# A helical minibinder against a polyhydroxyalkanoic acid system protein

The target was a polyhydroxyalkanoic acid system family protein from Candidatus Accumulibacter, or possibly one domain of it: MSDIIIRRQHGKSLAEARASAEHMAAELKEEFDLDYIWIGNVMRFKRPGVAGELSVNDQTVALNIRLGLLLFALKPAIEREIHRFFDENFPS

The starting binder had 81 residues: SEEEAREAMEKAAEKFEELSDDENNIERLEEAFEELYQMYLKFAKDEEIPEELKEQYILAMKMWRYKIRRLKKKKKKKKKQ

Predicted structure:
């Protein structure tokens, strides 16, 4: 069961959307030590307290996040920051 | 205790919600971060708290610092204009 679910139409080619998702992931790894791997067009990420998946297809990018006990208290703030990341990397 | 850690995080989250997104609150956000850091130092010594929960505190502190850095960057951009 996911604590945060975000789904957006990206308006890009699949390749461009994949590249934007990779750019986001690289920043998150650098800033938060959040490791990730790609399995096809699904990115999986995990560290203590945070786990999830980001999937990309021709039209949409979808994100599912599960939060640990303490980080759940920050869920509104985390979700808001994630929306900012999406706005920056998938601008309309 | 785990309950104390959860309560401290919830209190910090309330302050973060109250103060976030306003460049004029950077000093207050830094003060809130220092409070969270002091609580982390206390909990890091507590062997009753699972390591996984301590790691969640570390991530929360990284998020606070990242947010503060973004607000400082936004403030500099406005000064250049």
């Amino acid at each position: 069961m996911s604590d945060i679910i975000i789904r957006r139409q990206h308006g890009k080619s699949l390749a461009e959307a994949r590249a934007s998702a990779e750019h986001m992931a690289a920043e998150l790894k650098e800033e938060f030590d959040l490791d990730y791997i790609w399995i096809g067009n699904v990115m999986r990420f995990k560290r203590p307290g945070v786990a999830g998946e980001l999937s990309v297809n021709d039209q949409t990018v979808a994100l599912n996040i599960r939060l640990g006990l303490l980080l759940f208290a920050l869920k509104p703030a985390i979700e808001r920051e994630i929306h900012r990341f999406f706005d920056e990397n998938f601008p309309s | 205790s785990e309950e104390e850690a959860r309560e401290a995080m919830e209190k910090a989250a309330e302050k973060f919600e109250e103060l976030s997104d306003d460049e004029n609150n950077i000093e207050r956000l830094e003060e809130a971060f220092e409070e969270l850091y002091q609580m982390y130092l206390k909990f890091a010594k507590d062997e009753e708290i699972p390591e996984e929960l301590k790691e969640q505190y570390i991530l929360a502190m990284k998020m606070w610092r990242y947010k503060i850095r973004r607000l400082k960057k936004k403030k500099k951009k406005k000064k250049k204009q």

The site on the target combined a loop at Gly68 and Leu69, a greasy stretch including Leu70, Leu71, Leu74 and Ile78, and nearby Phe32 and Val50. Around these lay charged residues, including Glu31, Arg47, Arg80, Glu81 and Arg84. The binder met this surface with its first and third helices. All structures here were modeled, so every effect on binding is a prediction.

## The loop and its surroundings

The first design changed binder Gln56 to Glu and showed unchanged predicted binding. Like glutamine, glutamate packed against target Gly49, Gly68, Leu70 and Leu71 and hydrogen-bonded to the backbone of Leu69, Leu70 and Leu71. Both have the same reach and an oxygen to offer backbone amides, which probably made them interchangeable. The starting design remained the current lead.

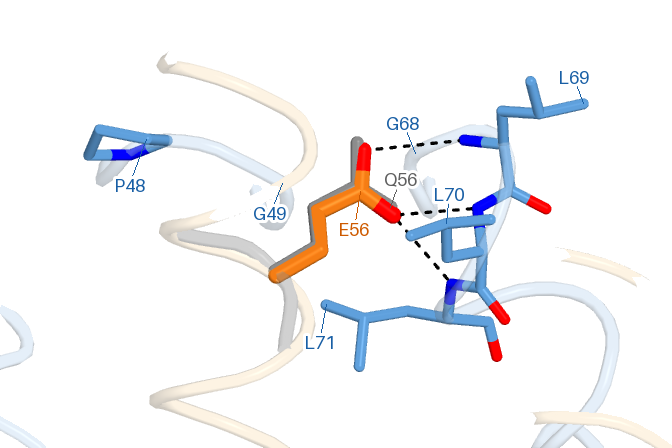
Gln56 to Glu beside target Gly68 through Leu71, with the old side chain gray, the new one orange and target residues blue. Here and below, any dashes link polar atoms that lie close in one sampled model; the text goes by what most predictions agree on, which may be fewer bonds.

A design combining Ala13 to Gly, Glu52 to Ile, Gln56 to Met and Arg69 to Met was predicted to perform far worse than the current lead. It found no reliable placement on the target. Methionine could not reproduce the hydrogen bonds of Gln56, but the other mutations also removed contact-making side chains, so the cause stayed unresolved.

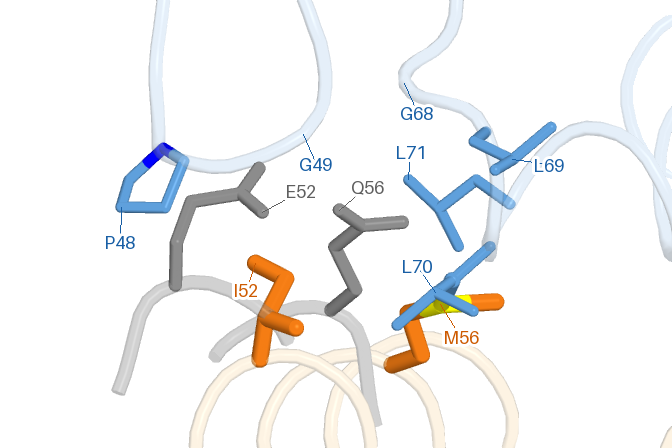
Gln56 to Met and Glu52 to Ile near target Pro48, Gly49 and Gly68 through Leu71.

Binder Glu17 to Asp was neither a gain nor a loss in predicted binding. The shorter acid kept the salt bridge to target Arg80 but gave up a hydrogen bond to the Ala77 backbone, which was apparently dispensable.

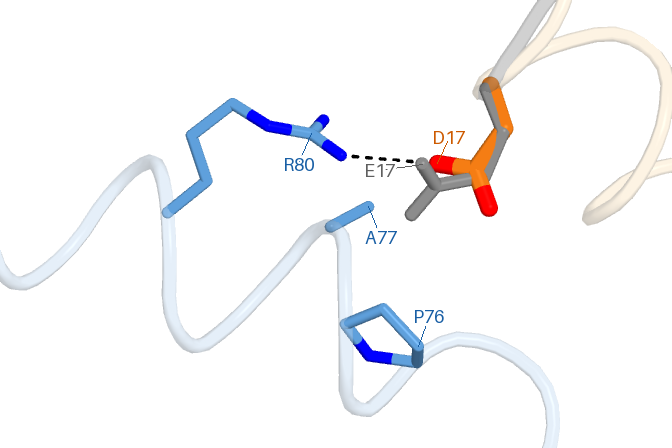
Glu17 to Asp with target Pro76, Ala77 and Arg80.

## The third helix

Together, Glu10 to Met, Leu59 to Asp, Met63 to Ile and Arg70 to Lys made the binder worse in the model. Asp59 formed a salt bridge with target Arg47 but lost leucine's packing on Phe32 and Val50, and Ile63 also let go of Phe32. Lys70 lost the salt bridges to target Glu81 and Glu88, while position 10 stayed peripheral. Binder Glu55 lost its backbone hydrogen bond to target Arg47 as well. Stripping hydrophobic cover from Phe32 was a plausible cause, though no mutation was isolated.

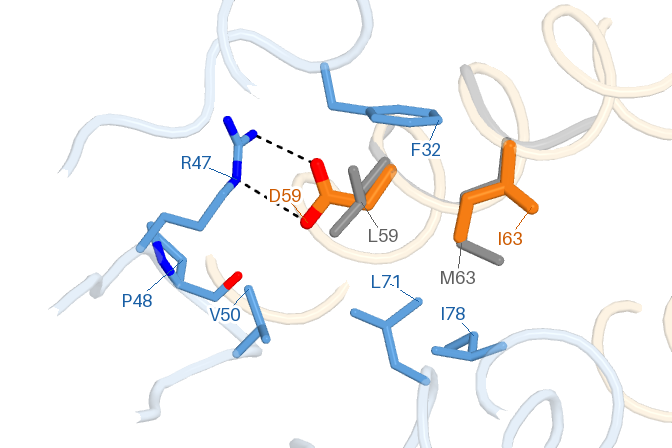
Leu59 to Asp and Met63 to Ile among target Phe32, Arg47, Val50, Leu71 and Ile78.

The Leu59 to Phe variant showed no change in computed binding. The ring touched the same target residues as leucine, namely Phe32, Arg47, Val50 and Leu71, suggesting that this pocket accepted either hydrophobic shape.

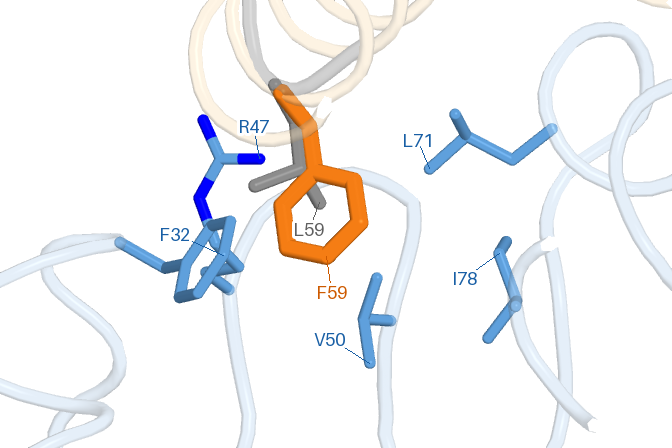
Leu59 to Phe against target Phe32, Arg47, Val50 and Leu71.

Against the target, the Lys62 to Ile variant was expected to perform on par with the current lead. Both side chains rested on target Phe32, so lysine was probably contributing its hydrocarbon stem more than its charge.

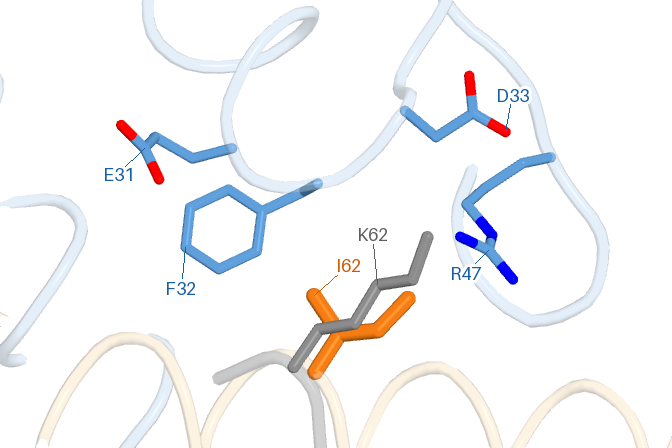
Lys62 to Ile near target Glu31, Phe32, Asp33 and Arg47.

Binder Lys67 to Arg was an improvement in predicted binding, and this design became the current lead. The contacts did not explain it. Lysine had only grazed target Glu81, arginine made no persistent contact, and binder Tyr57 lost its packing on target Leu70.

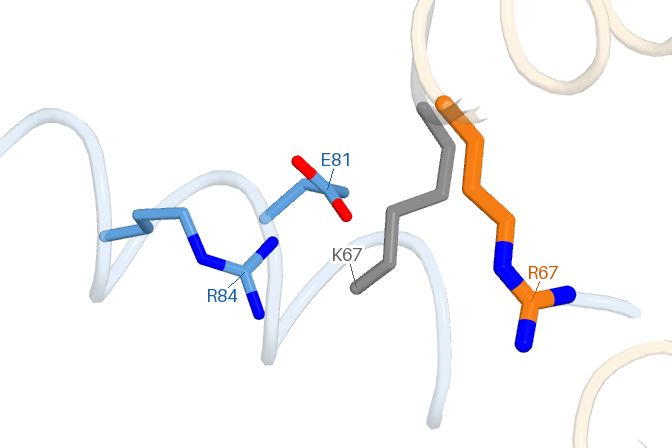
Lys67 to Arg with target Glu81 and Arg84.

On that background, binder Arg70 to Trp left modeled binding about the same. Arginine had paired with target Glu81 while lying against the like-charged Arg84, whereas tryptophan merely brushed Glu88. Losing an attraction and a repulsion together may have evened out, and binder Tyr57 and Met63 picked up some packing.

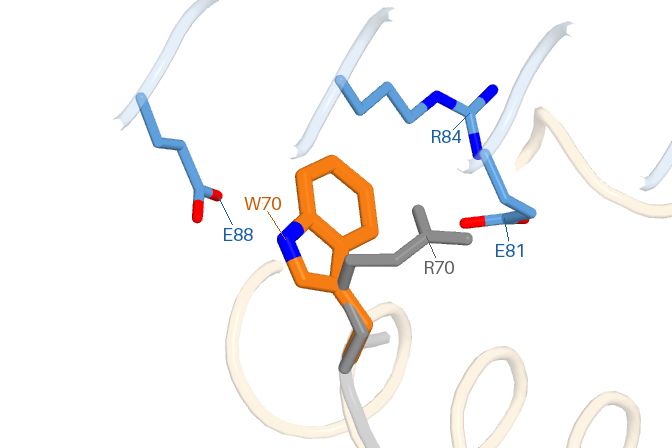
Arg70 to Trp near target Glu81, Arg84 and Glu88.

The design carrying Glu2 to Val, Arg6 to Glu, Leu59 to Phe and Lys62 to Leu showed essentially unchanged predicted binding. Position 2 stayed off the target, and Glu6 packed on target Leu69 as well as Leu70. Phe59 added target Val50, which leucine no longer reached in this lead, and Leu62 kept the Phe32 contact. This agreed with the earlier tolerance at positions 59 and 62.

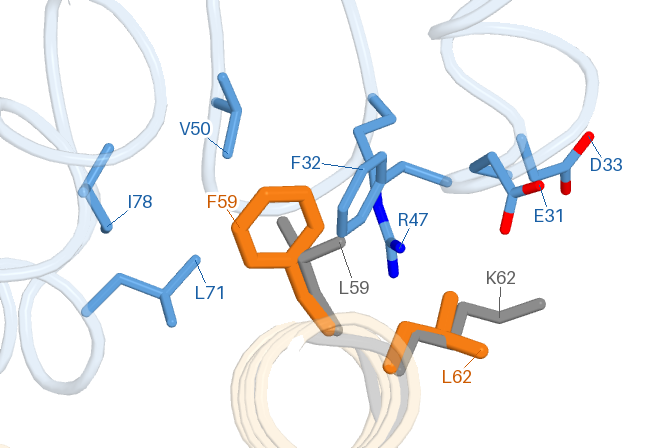
Leu59 to Phe and Lys62 to Leu around target Phe32, Arg47, Val50 and Leu71.

## Around target Leu70

The Met9 to Ile variant was predicted to perform worse than the current lead. Isoleucine still touched target Leu70 and Leu74, so the loss may have come from a branched, stiffer side chain fitting less well than flexible methionine. Binder Lys62 also came close to the like-charged target Arg47.

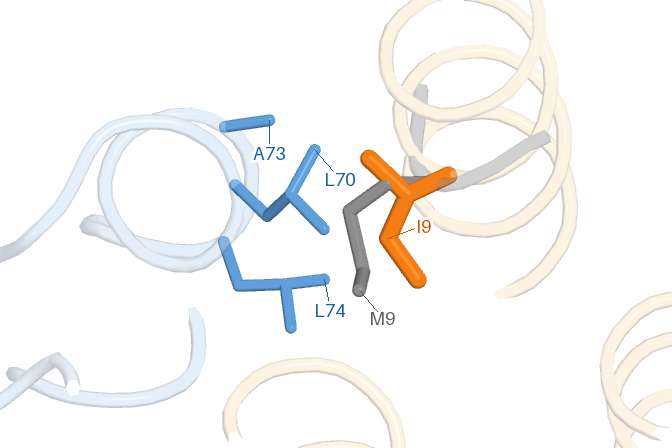
Met9 to Ile facing target Leu70, Ala73 and Leu74.

Binder Gln56 to Phe was a large step backward in predicted binding, and the complex could no longer be modeled with confidence. A bulky ring has no way to replace glutamine's hydrogen bonds to the target backbone and probably crowded the loop. Since glutamate had been tolerated, the position appeared to need a slim side chain with a polar tip.

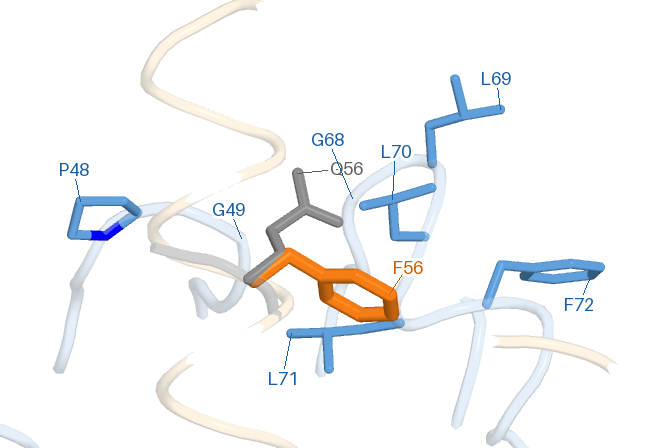
Gln56 to Phe, laid onto the earlier design's pose, beside target Gly49 and Gly68 through Phe72.

Combining Arg6 to Lys, Ala13 to Lys, Gln56 to Ala and Met63 to Val made predicted binding far worse, with no dependable pose. Ala56 was too short to reach the target backbone. However, Lys13 also put a long, charged side chain where alanine had met target Ala73 and Leu74, and Val63 shortened the residue covering Phe32 and Ile78, so any of these could have contributed.

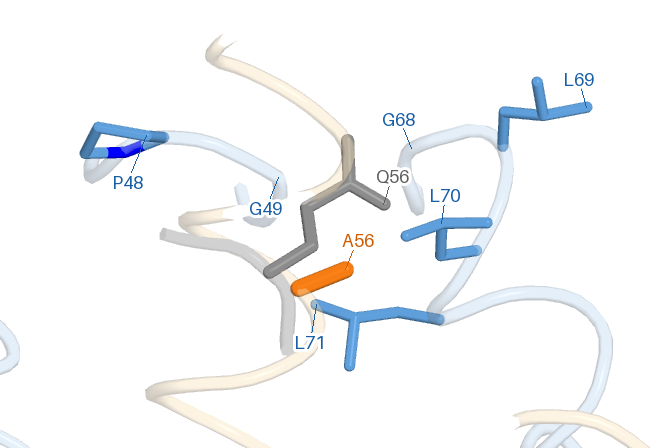
Gln56 to Ala, laid onto the earlier design's pose, near target Gly49 and Gly68 through Leu71.

The variant with Glu52 to Leu, Leu53 to Val, Glu55 to Gln and Gln56 to Phe showed sharply reduced computed binding and no convincing docking. Gln55 removed the charge that had paired with target Arg47, while positions 52 and 53 had packed on target Pro48 and Leu70. Phe56 alone had already caused such a collapse, so little could be learned about its companions.

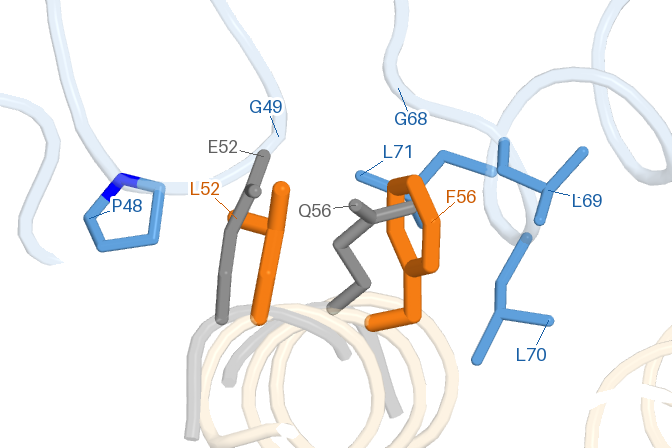
Gln56 to Phe and Glu52 to Leu, laid onto the earlier design's pose, near target Pro48, Gly49 and Gly68 through Leu71.

## The charged rim and the first helix

In the model, the Arg70 to Asn variant performed on par with the current lead. Asparagine made no lasting target contact, and binder Tyr57 and Met63 gained the same packing as with tryptophan. The salt bridge to target Glu81 again seemed expendable.

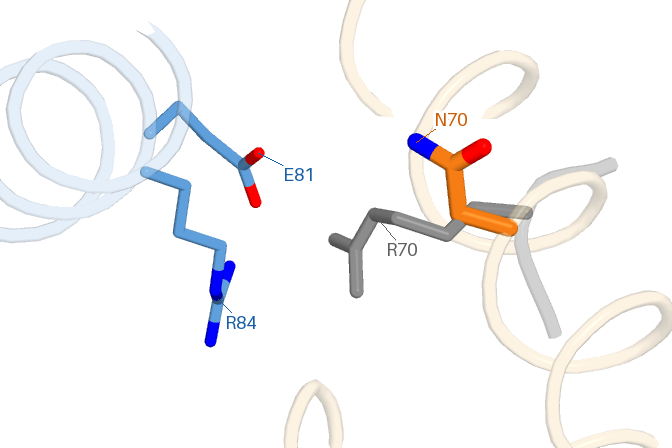
Arg70 to Asn with target Glu81 and Arg84.

The combination of Ala5 to Arg, Arg6 to Phe, Phe16 to Leu and Arg69 to Ile was a major setback in predicted binding, leaving no trustworthy complex to inspect. It changed both residues beside target Leu70, removed the ring lying on Ala77 and eliminated the charge paired with Glu31. Their separate effects could not be told apart.

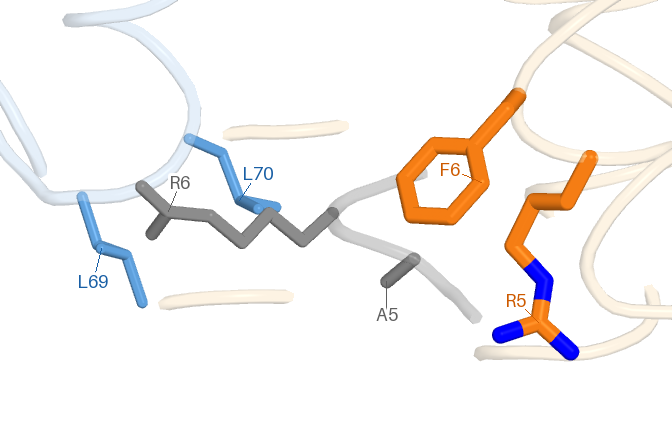
Arg6 to Phe and Ala5 to Arg, laid onto the earlier design's pose, beside target Leu69 and Leu70.

Ala5 to Ile, Phe16 to Tyr, Leu59 to Phe and Arg69 to Lys together made the binder far better in the model, and this design became the current lead. Ile5 packed on target Leu70, which alanine had hardly reached. Tyr16 kept its ring on target Ala77 and added a hydrogen bond to Glu81. Phe59 reached target Val50, and Lys69 preserved the salt bridge to Glu31. Because Phe59 had made little difference before, the new first-helix contacts were the likelier explanation, although neither was tested alone.

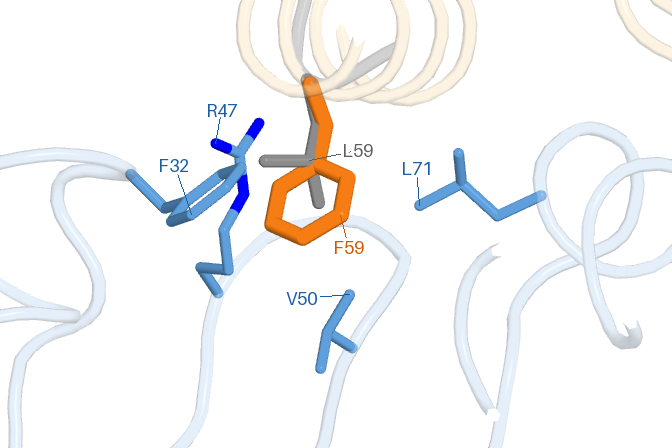
Leu59 to Phe among target Phe32, Arg47, Val50 and Leu71.

The Ala13 to Leu variant showed reduced predicted binding relative to this lead. Leucine kept the contact with target Leu74 but lost Ala73, and binder Gln56 lost its hydrogen bond to the target Leu69 backbone. The larger side chain probably wedged the surfaces slightly apart.

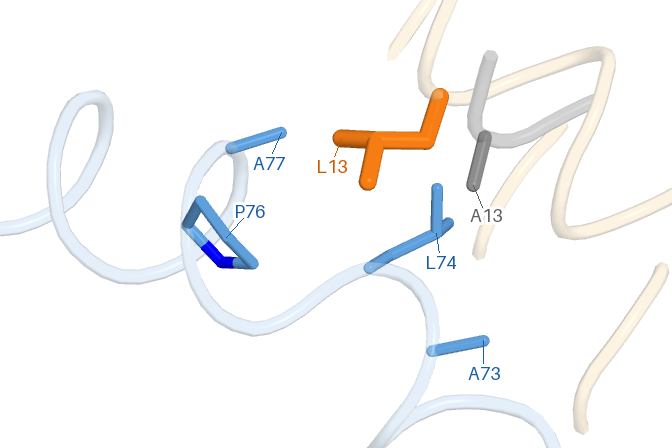
Ala13 to Leu facing target Ala73, Leu74, Pro76 and Ala77.

## What the target wants

The best design carried Ala5 to Ile, Phe16 to Tyr, Leu59 to Phe, Lys67 to Arg and Arg69 to Lys. It was predicted to bind far better than the start, with a confidently modeled interface.

Its sequence was: SEEEIREAMEKAAEKYEELSDDENNIERLEEAFEELYQMYLKFAKDEEIPEELKEQYIFAMKMWRYRIKRLKKKKKKKKKQ

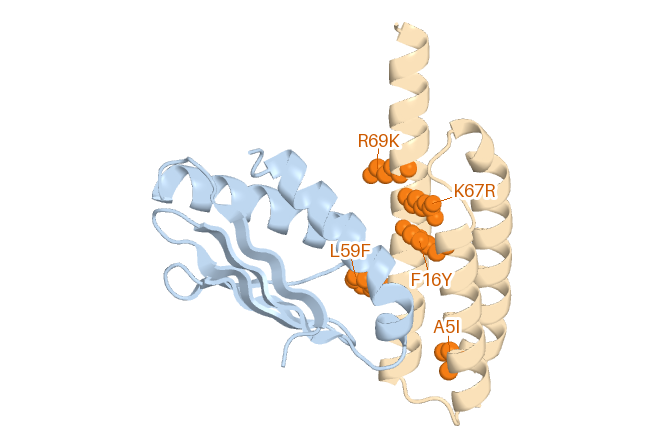
The final complex, with the target pale blue, the binder pale orange and side chains that differ from the start as orange spheres.

The predictions favor Gln or Glu at binder position 56, hydrogen-bonded to the backbone of target Leu69 through Leu71. Around that anchor they favor hydrophobic cover: Met9 and a small Ala13 against target Leu74, Leu or Phe at binder 59, and probably Met63 over target Phe32. Binder Ile5 on target Leu70 and Tyr16 reaching target Glu81 were favored as part of a group, and binder Arg67 helped for reasons unknown.

The rim looked more forgiving. Binder position 17 took either acid, 62 took Lys, Ile or Leu, and 70 could do without its charge, while the better designs all kept a positive residue at 69 facing target Glu31. The predictions argue against a ring at binder 56, isoleucine at 9 and extra bulk at 13, and more tentatively against other nonpolar residues at 56 or an acid at 59.